# Reading a minibinder's interface with dUTP diphosphatase

The binder covers a stretch of dUTP diphosphatase, from Priunavirus, where largely hydrophobic strands are bordered by loops and short helical turns. It is a 91-residue minibinder, and it meets this surface with its N-terminal loop and first two helices.

Target: MRNSIHPVKVFAIRDEVRPVTGSADAAAIDLRVNLSEREPYMVLQPGESRLVGSGLHMEIPVGWCGIIIPRSGMGSKGLHIKNVTGLIDADYRGEIQLGLVNNGDEEIIIERFERVCQMVIVPHYPHVVEFVGSVDQLSETDRGTGGFGHSGKQ

Starting binder: LSPPETAEEQLEQFEMAADIILDHFKSEKDEYGSLEALAKNYSQAFNIVVKMHYKSLMQIAKNNGDDLEEAKAEFEELLEEKTEELEKILQ

Predicted structure:
């Protein structure tokens, strides 16, 4: 059974980068390169990297994150994603950036608005640490004051 | 999804995340002619899921005062299970 829909709000800067809603089981969100009109394509030589915008802003539901993967066609040419740009947290509202790296042996040519990556949405609650100035900024619990008779395991 | 409060709840979220990646891989495998390139993409994604969920598990276990070696062993057992599943997909 396919995983249920996780409502992800998406804003596309322009129609050409809007993810295509395909089959009823589209499990991943298409990511395209939002090159300027002055740049109808880009070229990555072997070993070369470039940070390029997707033109998308997202709201991923709390408790989930996005994992960016090259599309299979681009991955087979050696396209990779830098670790820093491969994980999108639920609170990120900026333009999704694609850190593209050519780990292959031949140049990779990417047309303006070409689909190069996809995002898969998976469960993730990052453990957020908040340092407080005093103990009274912590909530109390019944057991925090030495509560008696709770849980009853004895 | 609720925030996990125990190591067990964190392990359940890791299992769900791993299954989402593996199910997506299975669906693309049927449409893709070369498994080598596809395997690289999905191994990268799987490793990201493993790394971030292990980090979360160890932090929860530490915060709760759990036996850290036991938490690690439980994660490694589930990881081995999902790794075997990934390897079967690559067959």
């Amino acid at each position: 059974m396919r995983n249920s829909i996780h409502p992800v709000k998406v804003f596309a800067i322009r129609d050409e980068v809007r993810p295509v809603t395909g089959s009823a089981d589209a499990a991943a969100i298409d990511l395209r390169v939002n090159l300027s009109e002055r740049e109808p394509y880009m070229v990555l030589q072997p070993g070369e990297s470039r940070l390029v915008g997707s033109g998308l802003h997202m709201e991923i539901p709390v408790g989930w994150c996005g994992i960016i993967i090259p599309r299979s066609g681009m991955g087979s040419k050696g396209l990779h994603i830098k670790n820093v740009t491969g994980l999108i947290d639920a609170d990120y509202r900026g333009e999704i950036q694609l850190g593209l790296v050519n780990n292959g042996d031949e140049e990779i040519i990417i047309e303006r608005f070409e689909r190069v990556c996809q995002m898969v949405i998976v469960p993730h609650y990052p453990h957020v640490v908040e340092f407080v100035g005093s103990v009274d900024q912590l909530s109390e619990t019944d057991r925090g004051t030495g509560g008696f008779g709770h849980s009853g395991k004895q | 999804l609720s925030p996990p409060e125990t190591a067990e709840e964190q392990l359940e979220q890791f299992e769900m995340a791993a299954d989402i990646i593996l199910d997506h891989f299975k669906s693309e495998k049927d449409e893709y002619g070369s498994l080598e390139a596809l395997a690289k993409n999905y191994s990268q994604a799987f490793n990201i899921v493993v790394k971030m969920h292990y980090k979360s598990l160890m932090q929860i276990a530490k915060n709760n005062g759990d036996d850290l070696e036991e938490a690690k062993a439980e994660f490694e057992e589930l990881l081995e299970e999902k790794t075997e599943e990934l390897e079967k997909i690559l067959q």

Every structure and binding outcome here is computed, and none is measured. Mutations always belong to the binder, and each candidate is built on the best design so far and compared with it.

## 1. I20->A + A45->I

Problem: I20, in helix 1, rests against target N3, V122 and P123, while A45, in helix 2, grazes target I67 and I69. Does I20->A + A45->I lose predicted affinity?

Solution: Yes, a great deal, and no reliable pose emerges. Alanine may leave a hollow at 20, or isoleucine may crowd 45; we cannot separate the two.

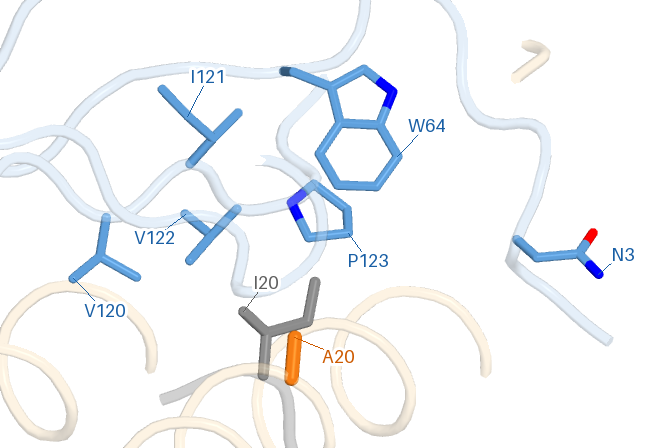
I20->A near target N3, V122 and P123, with the old side chain gray, the new one orange and target residues blue. Throughout, dashed lines are the polar contacts of just the one model drawn; a bond that most other predictions lack is treated as absent in the text.

## 2. A17->L + E28->D

Problem: In helix 1, A17 sits against target V122 and E28 brushes target Q118. A colleague expects A17->L + E28->D to bind more poorly. Do the predictions agree?

Solution: They do, by a wide margin, and the binder's placement becomes uncertain. Leucine may be too bulky for alanine's spot, though the shorter aspartate could contribute.

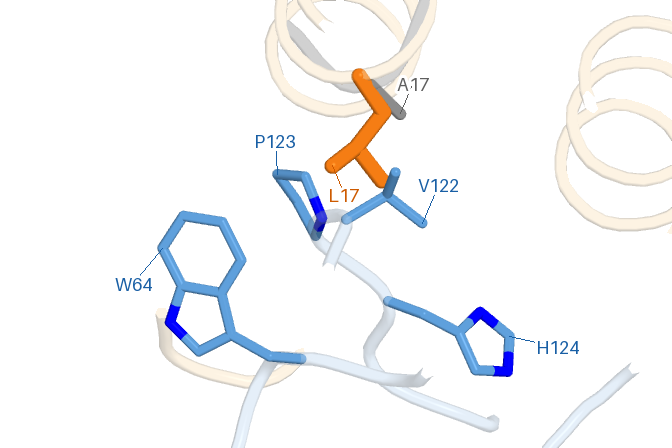
A17->L laid onto the earlier design's pose, near target W64, V122 and P123.

## 3. S2->K + D23->N + I48->M

Problem: S2 skims target Y125, D23 has no lasting partner, and I48, in helix 2, touches target I67. Is S2->K + D23->N + I48->M a better binder in the model?

Solution: No, they are on par. M48 meets target G86 and L87 instead, and binder L38 gains target S72. One hydrophobic contact seems to replace another, and we keep the starting design.

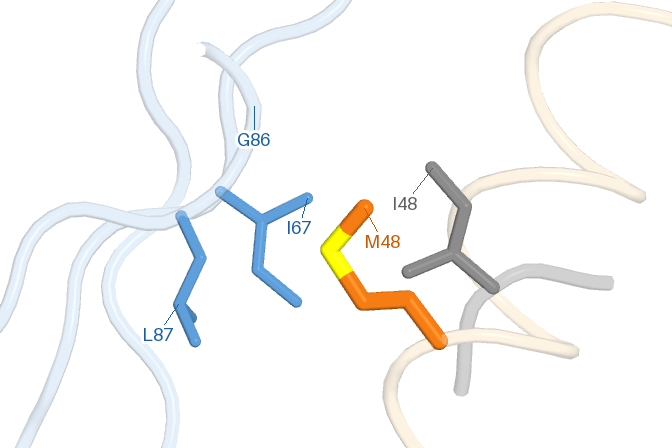
I48->M among target I67, G86 and L87.

## 4. P3->K + N41->D

Problem: P3, in the N-terminal loop, leans on target Y125. N41, in helix 2, touches target P70 and hydrogen-bonds to its backbone. Does P3->K + N41->D cost predicted affinity?

Solution: No, it is preserved. K3 adds a backbone hydrogen bond to Y125, while D41, lacking asparagine's donor group, loses P70 and only grazes target R71 and G75. A gain and a loss may cancel.

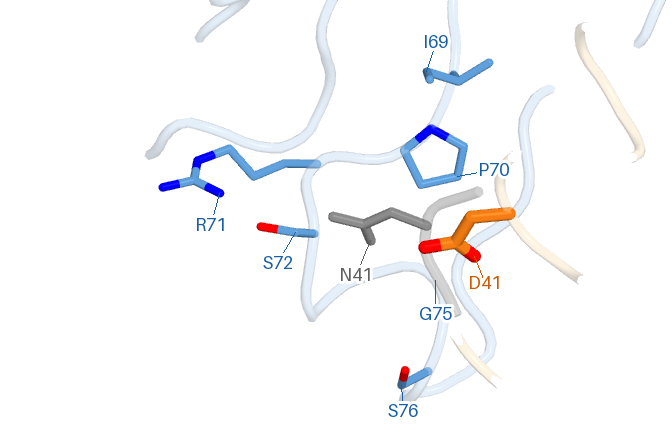
N41->D beside target P70, R71 and G75.

## 5. P3->E

Problem: Suppose we change only that proline against target Y125. Is a colleague right to expect weaker binding from P3->E?

Solution: No, predicted binding is stronger, and we carry E3 forward. It keeps the contact and adds a backbone hydrogen bond to Y125, plausibly because it has the backbone NH that proline lacks. Elsewhere, binder Y32 and N41 gain hydrogen bonds to the backbones of target P70 and L79, respectively, which may also help.

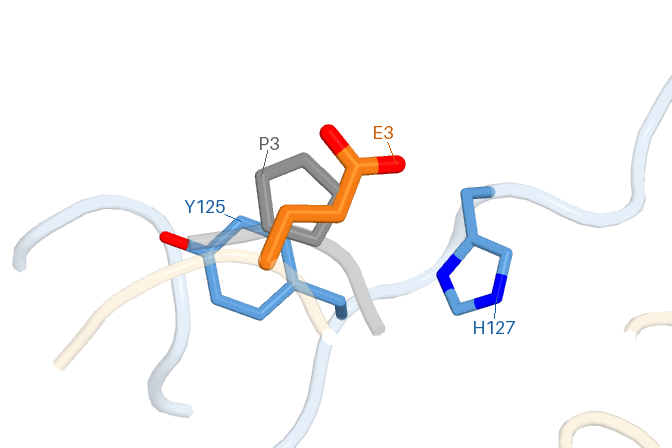
P3->E near target Y125 and H127.

## 6. Q13->I + M52->I

Problem: Q13, in helix 1, just reaches target P123 and Y125. M52, in helix 2, lies against target C65, L87 and H124. Is Q13->I + M52->I predicted to bind better?

Solution: Yes, and both mutations stay. I13 settles against P123, while I52 keeps L87 and H124 but leaves C65. A nonpolar side chain probably suits the proline ring better than an amide does, although either mutation could supply the gain.

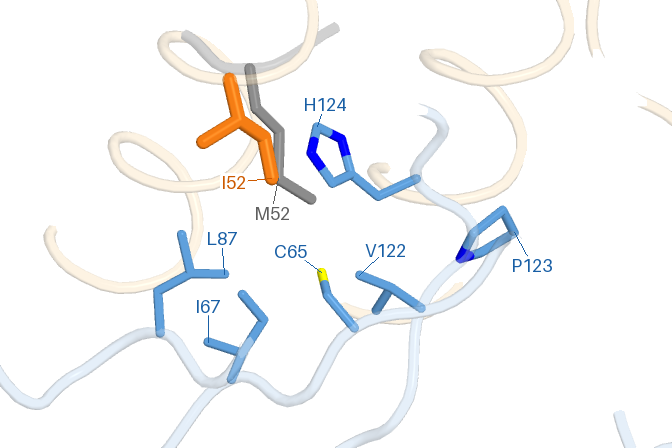
M52->I near target C65, L87 and H124.

## 7. N41->K + K55->R + S56->A

Problem: Along helix 2, N41 now hydrogen-bonds to target H80 and the L79 backbone, K55 touches target H127, and S56 hydrogen-bonds to the target Y125 backbone. Does N41->K + K55->R + S56->A lose computed affinity?

Solution: Yes, heavily. K41 bonds to the target P70 backbone instead, R55 has no stable partner, and A56 lacks the hydroxyl for its bond. The pose shifts, parting binder I21 from target V120 and binder H24 from target Q118. The lost polar links may have held helix 2 in register.

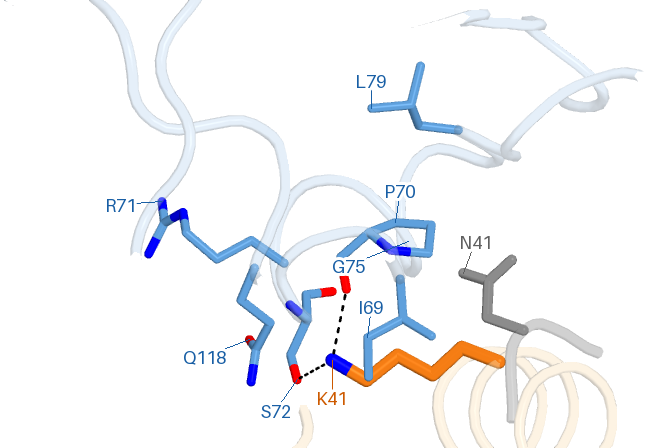
N41->K near target P70, G75 and L79.

## 8. E3->P + D23->N + I52->M

Problem: E3 bonds to target Y125, D23 is free of the target, and I52 touches target L87 and H124. A colleague thinks E3->P + D23->N + I52->M will bind more poorly. Is that the prediction?

Solution: It is. P3 forfeits the backbone hydrogen bond, M52 regains target C65, and N23 stays unengaged. Undoing the gain at position 3 is a likely cause, though position 52 may share responsibility.

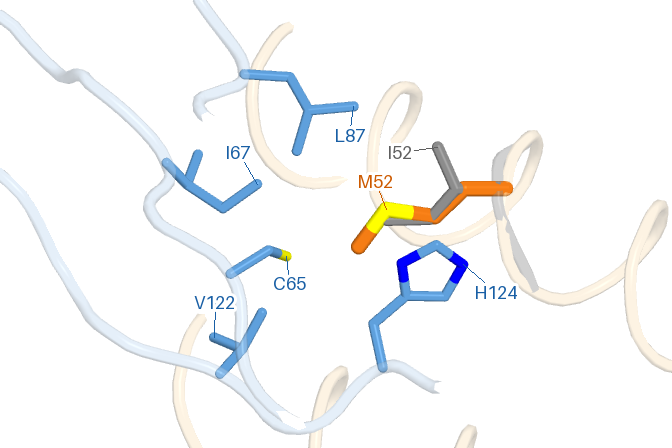
I52->M beside target C65, L87 and H124.

## 9. E80->K

Problem: E80, in helix 3, makes no regular target contact. Does E80->K improve modelled binding?

Solution: No, the two are level. Lysine is equally unengaged, so the reversed charge is presumably too remote to matter. We keep E80.

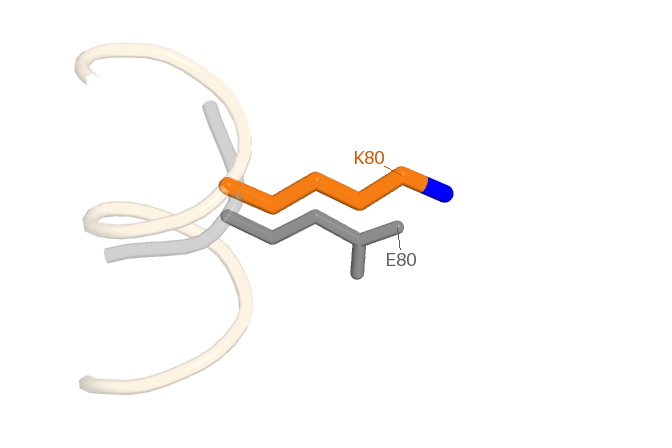
E80->K, with no target residue close enough to draw.

## 10. I21->T + G33->N

Problem: I21, in helix 1, nestles against target I67, V120 and V122. G33, in a loop, hydrogen-bonds through its backbone to target S76. Does I21->T + G33->N lose predicted affinity?

Solution: No, it holds about steady. N33 keeps the bond, which needs no particular side chain. Yet T21 only brushes V122, and binder Y32 loses its bond to target P70. The contacts do not explain this tolerance, and neither mutation is kept.

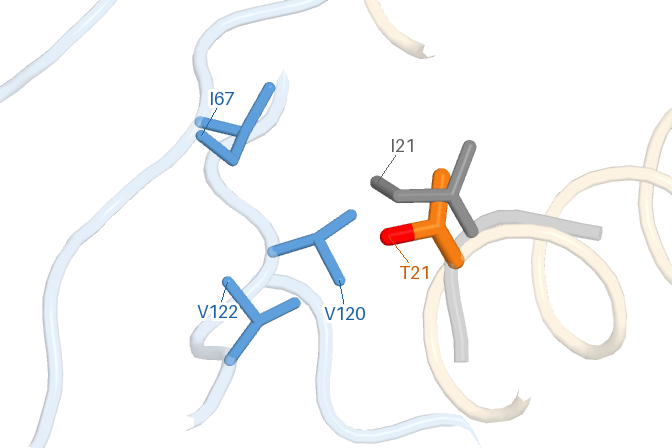
I21->T facing target I67, V120 and V122.

## 11. F25->M + Y42->F + K62->A

Problem: Y42, in helix 2, rests on target I69, while F25 and K62 have no consistent target partner. Is a colleague right to expect poorer binding from F25->M + Y42->F + K62->A?

Solution: No, it is predicted to bind more strongly, and all three go forward. F42 keeps I69, M25 and A62 remain unengaged, and binder G33 loses its bond to target S76. Shedding a hydroxyl may suit the hydrophobic I69, but the contacts show no clear cause.

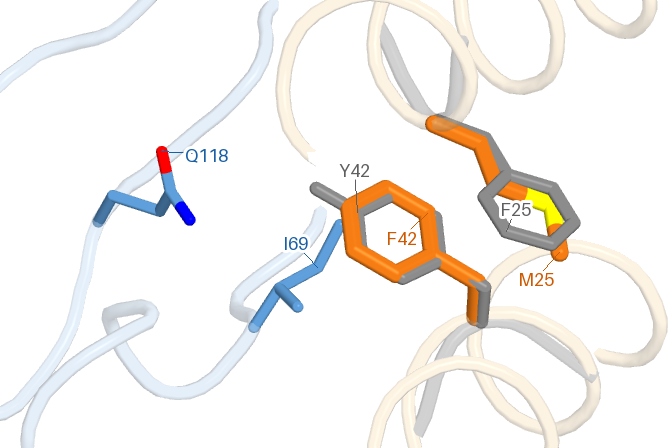
Y42->F and F25->M, with target I69 and Q118.

## 12. E31->S

Problem: E31, in helix 1, lightly touches target S72. Is E31->S the better binder by prediction?

Solution: No, they are comparable, so E31 stays. S31 forms a backbone hydrogen bond to S72, but such a bond may gain little if it merely replaces one to water.

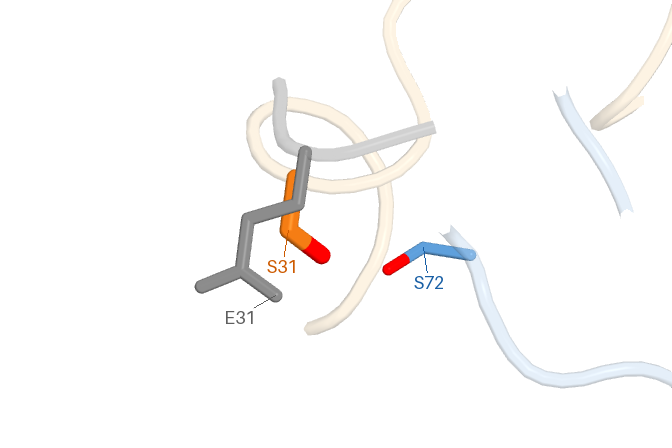
E31->S beside target S72.

## 13. H53->F + K55->E

Problem: In helix 2, H53 hydrogen-bonds to the target P123 backbone and touches target H124, while K55 lies against target H127. Does H53->F + K55->E lose expected affinity?

Solution: Yes. F53 keeps H124 but cannot make the hydrogen bond, E55 scarcely reaches H127, and binder S56 loses its bond to the target Y125 backbone. New contacts elsewhere apparently fail to make up for these losses, though neither mutation is tested alone.

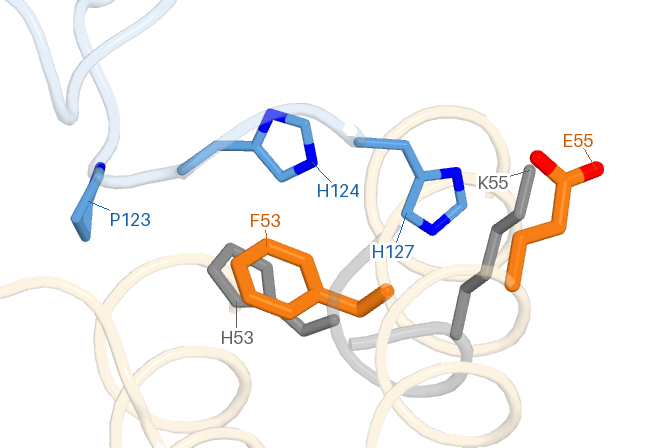
H53->F and K55->E near target P123, H124 and H127.

## 14. S2->K + D23->E

Problem: S2 only skims target Y125, and D23 has no lasting partner. A colleague suspects S2->K + D23->E binds more poorly. Does the model agree?

Solution: No, predicted binding is comparable. K2 also skims Y125 and E23 stays free, suggesting that neither side chain contributes much.

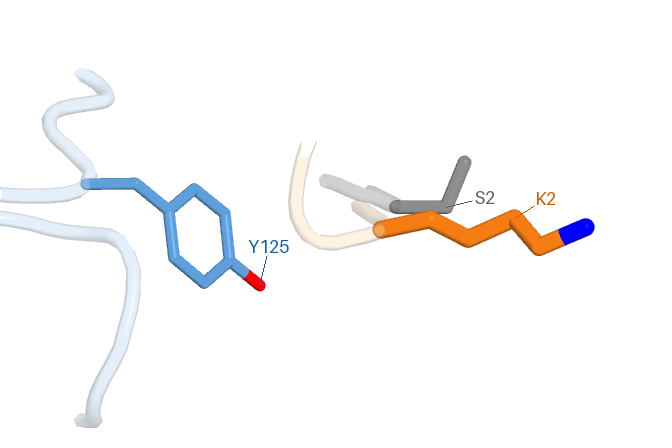
S2->K near target Y125.

## 15. K55->R

Problem: K55 lies against target H127. Is K55->R, on its own, predicted to bind better?

Solution: No, they are on par. R55 gives up H127 and grazes target H124, while binder K40 gains target N103. The H127 contact therefore looks dispensable, and candidate 7's large loss more likely involves position 41 or 56.

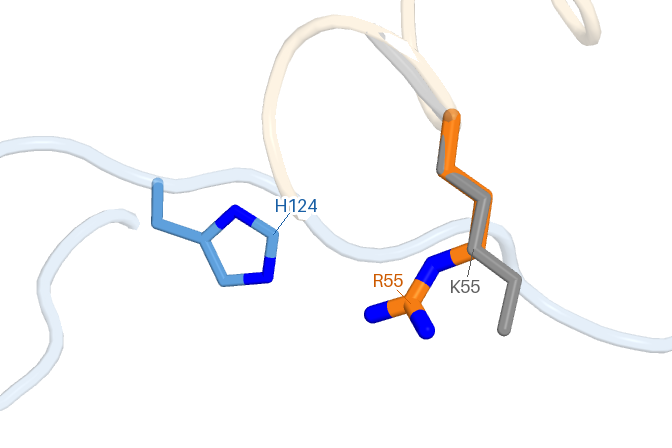
K55->R near target H124, with the old binder laid onto the new pose.

## 16. D23->N

Problem: D23, in helix 1, holds no steady contact with the target. Does D23->N alone lose predicted affinity?

Solution: No, it is preserved, and N23 finds no lasting partner either. This suggests that the mutation was a bystander in candidate 8.

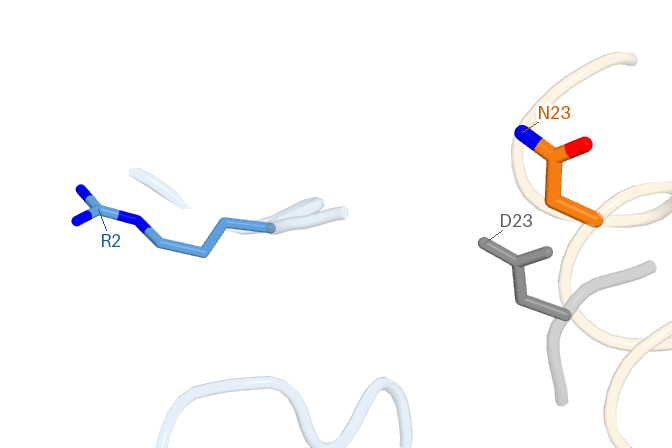
D23->N, with target R2.

## What this target wants

The best design overall is candidate 11, carrying P3->E + Q13->I + F25->M + Y42->F + M52->I + K62->A. It is predicted to bind far better than the starting design, with a confidently modelled interface.

Final binder: LSEPETAEEQLEIFEMAADIILDHMKSEKDEYGSLEALAKNFSQAFNIVVKIHYKSLMQIAANNGDDLEEAKAEFEELLEEKTEELEKILQ

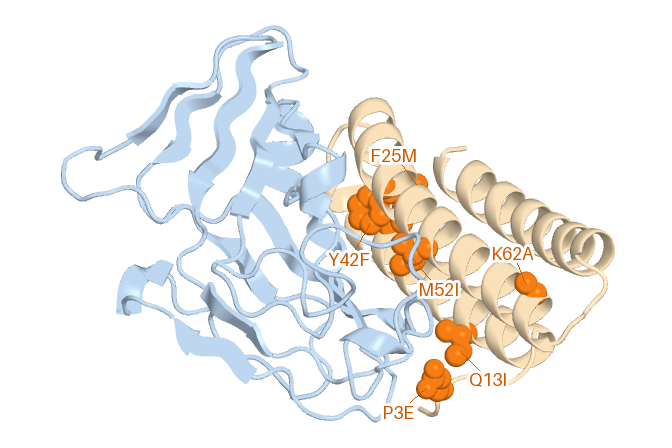
The final complex, with the target pale blue, the binder pale orange and side chains that differ from the start as orange spheres.

The predictions favor nonpolar side chains over the target's strands. Binder I13, M16, A17, I20 and I21 cover target V120, V122 and P123, while binder F42, A45, I48, V49 and I52 cover target I67, I69 and L87. Size appears to matter: designs that enlarge 17, or shrink 20 while enlarging 45, fare very badly, whereas methionine at 48 and threonine at 21 are tolerated in the combinations tried.

Around that patch, the predictions favor hydrogen-bonding groups. Binder N41 and Q44 reach target L79, H80 and I81, binder H24 reaches target Q118, and binder H53 and S56 reach the backbone of target P123 and Y125. Binder position 3 does best as glutamate, whose backbone bonds to target Y125, the only gain traced to a single mutation.

The predictions argue against proline at 3 and against combinations that remove the polar side chains at 53 or 56. The changes tried at binder positions 2, 23, 31 and 80 offer little on their own account.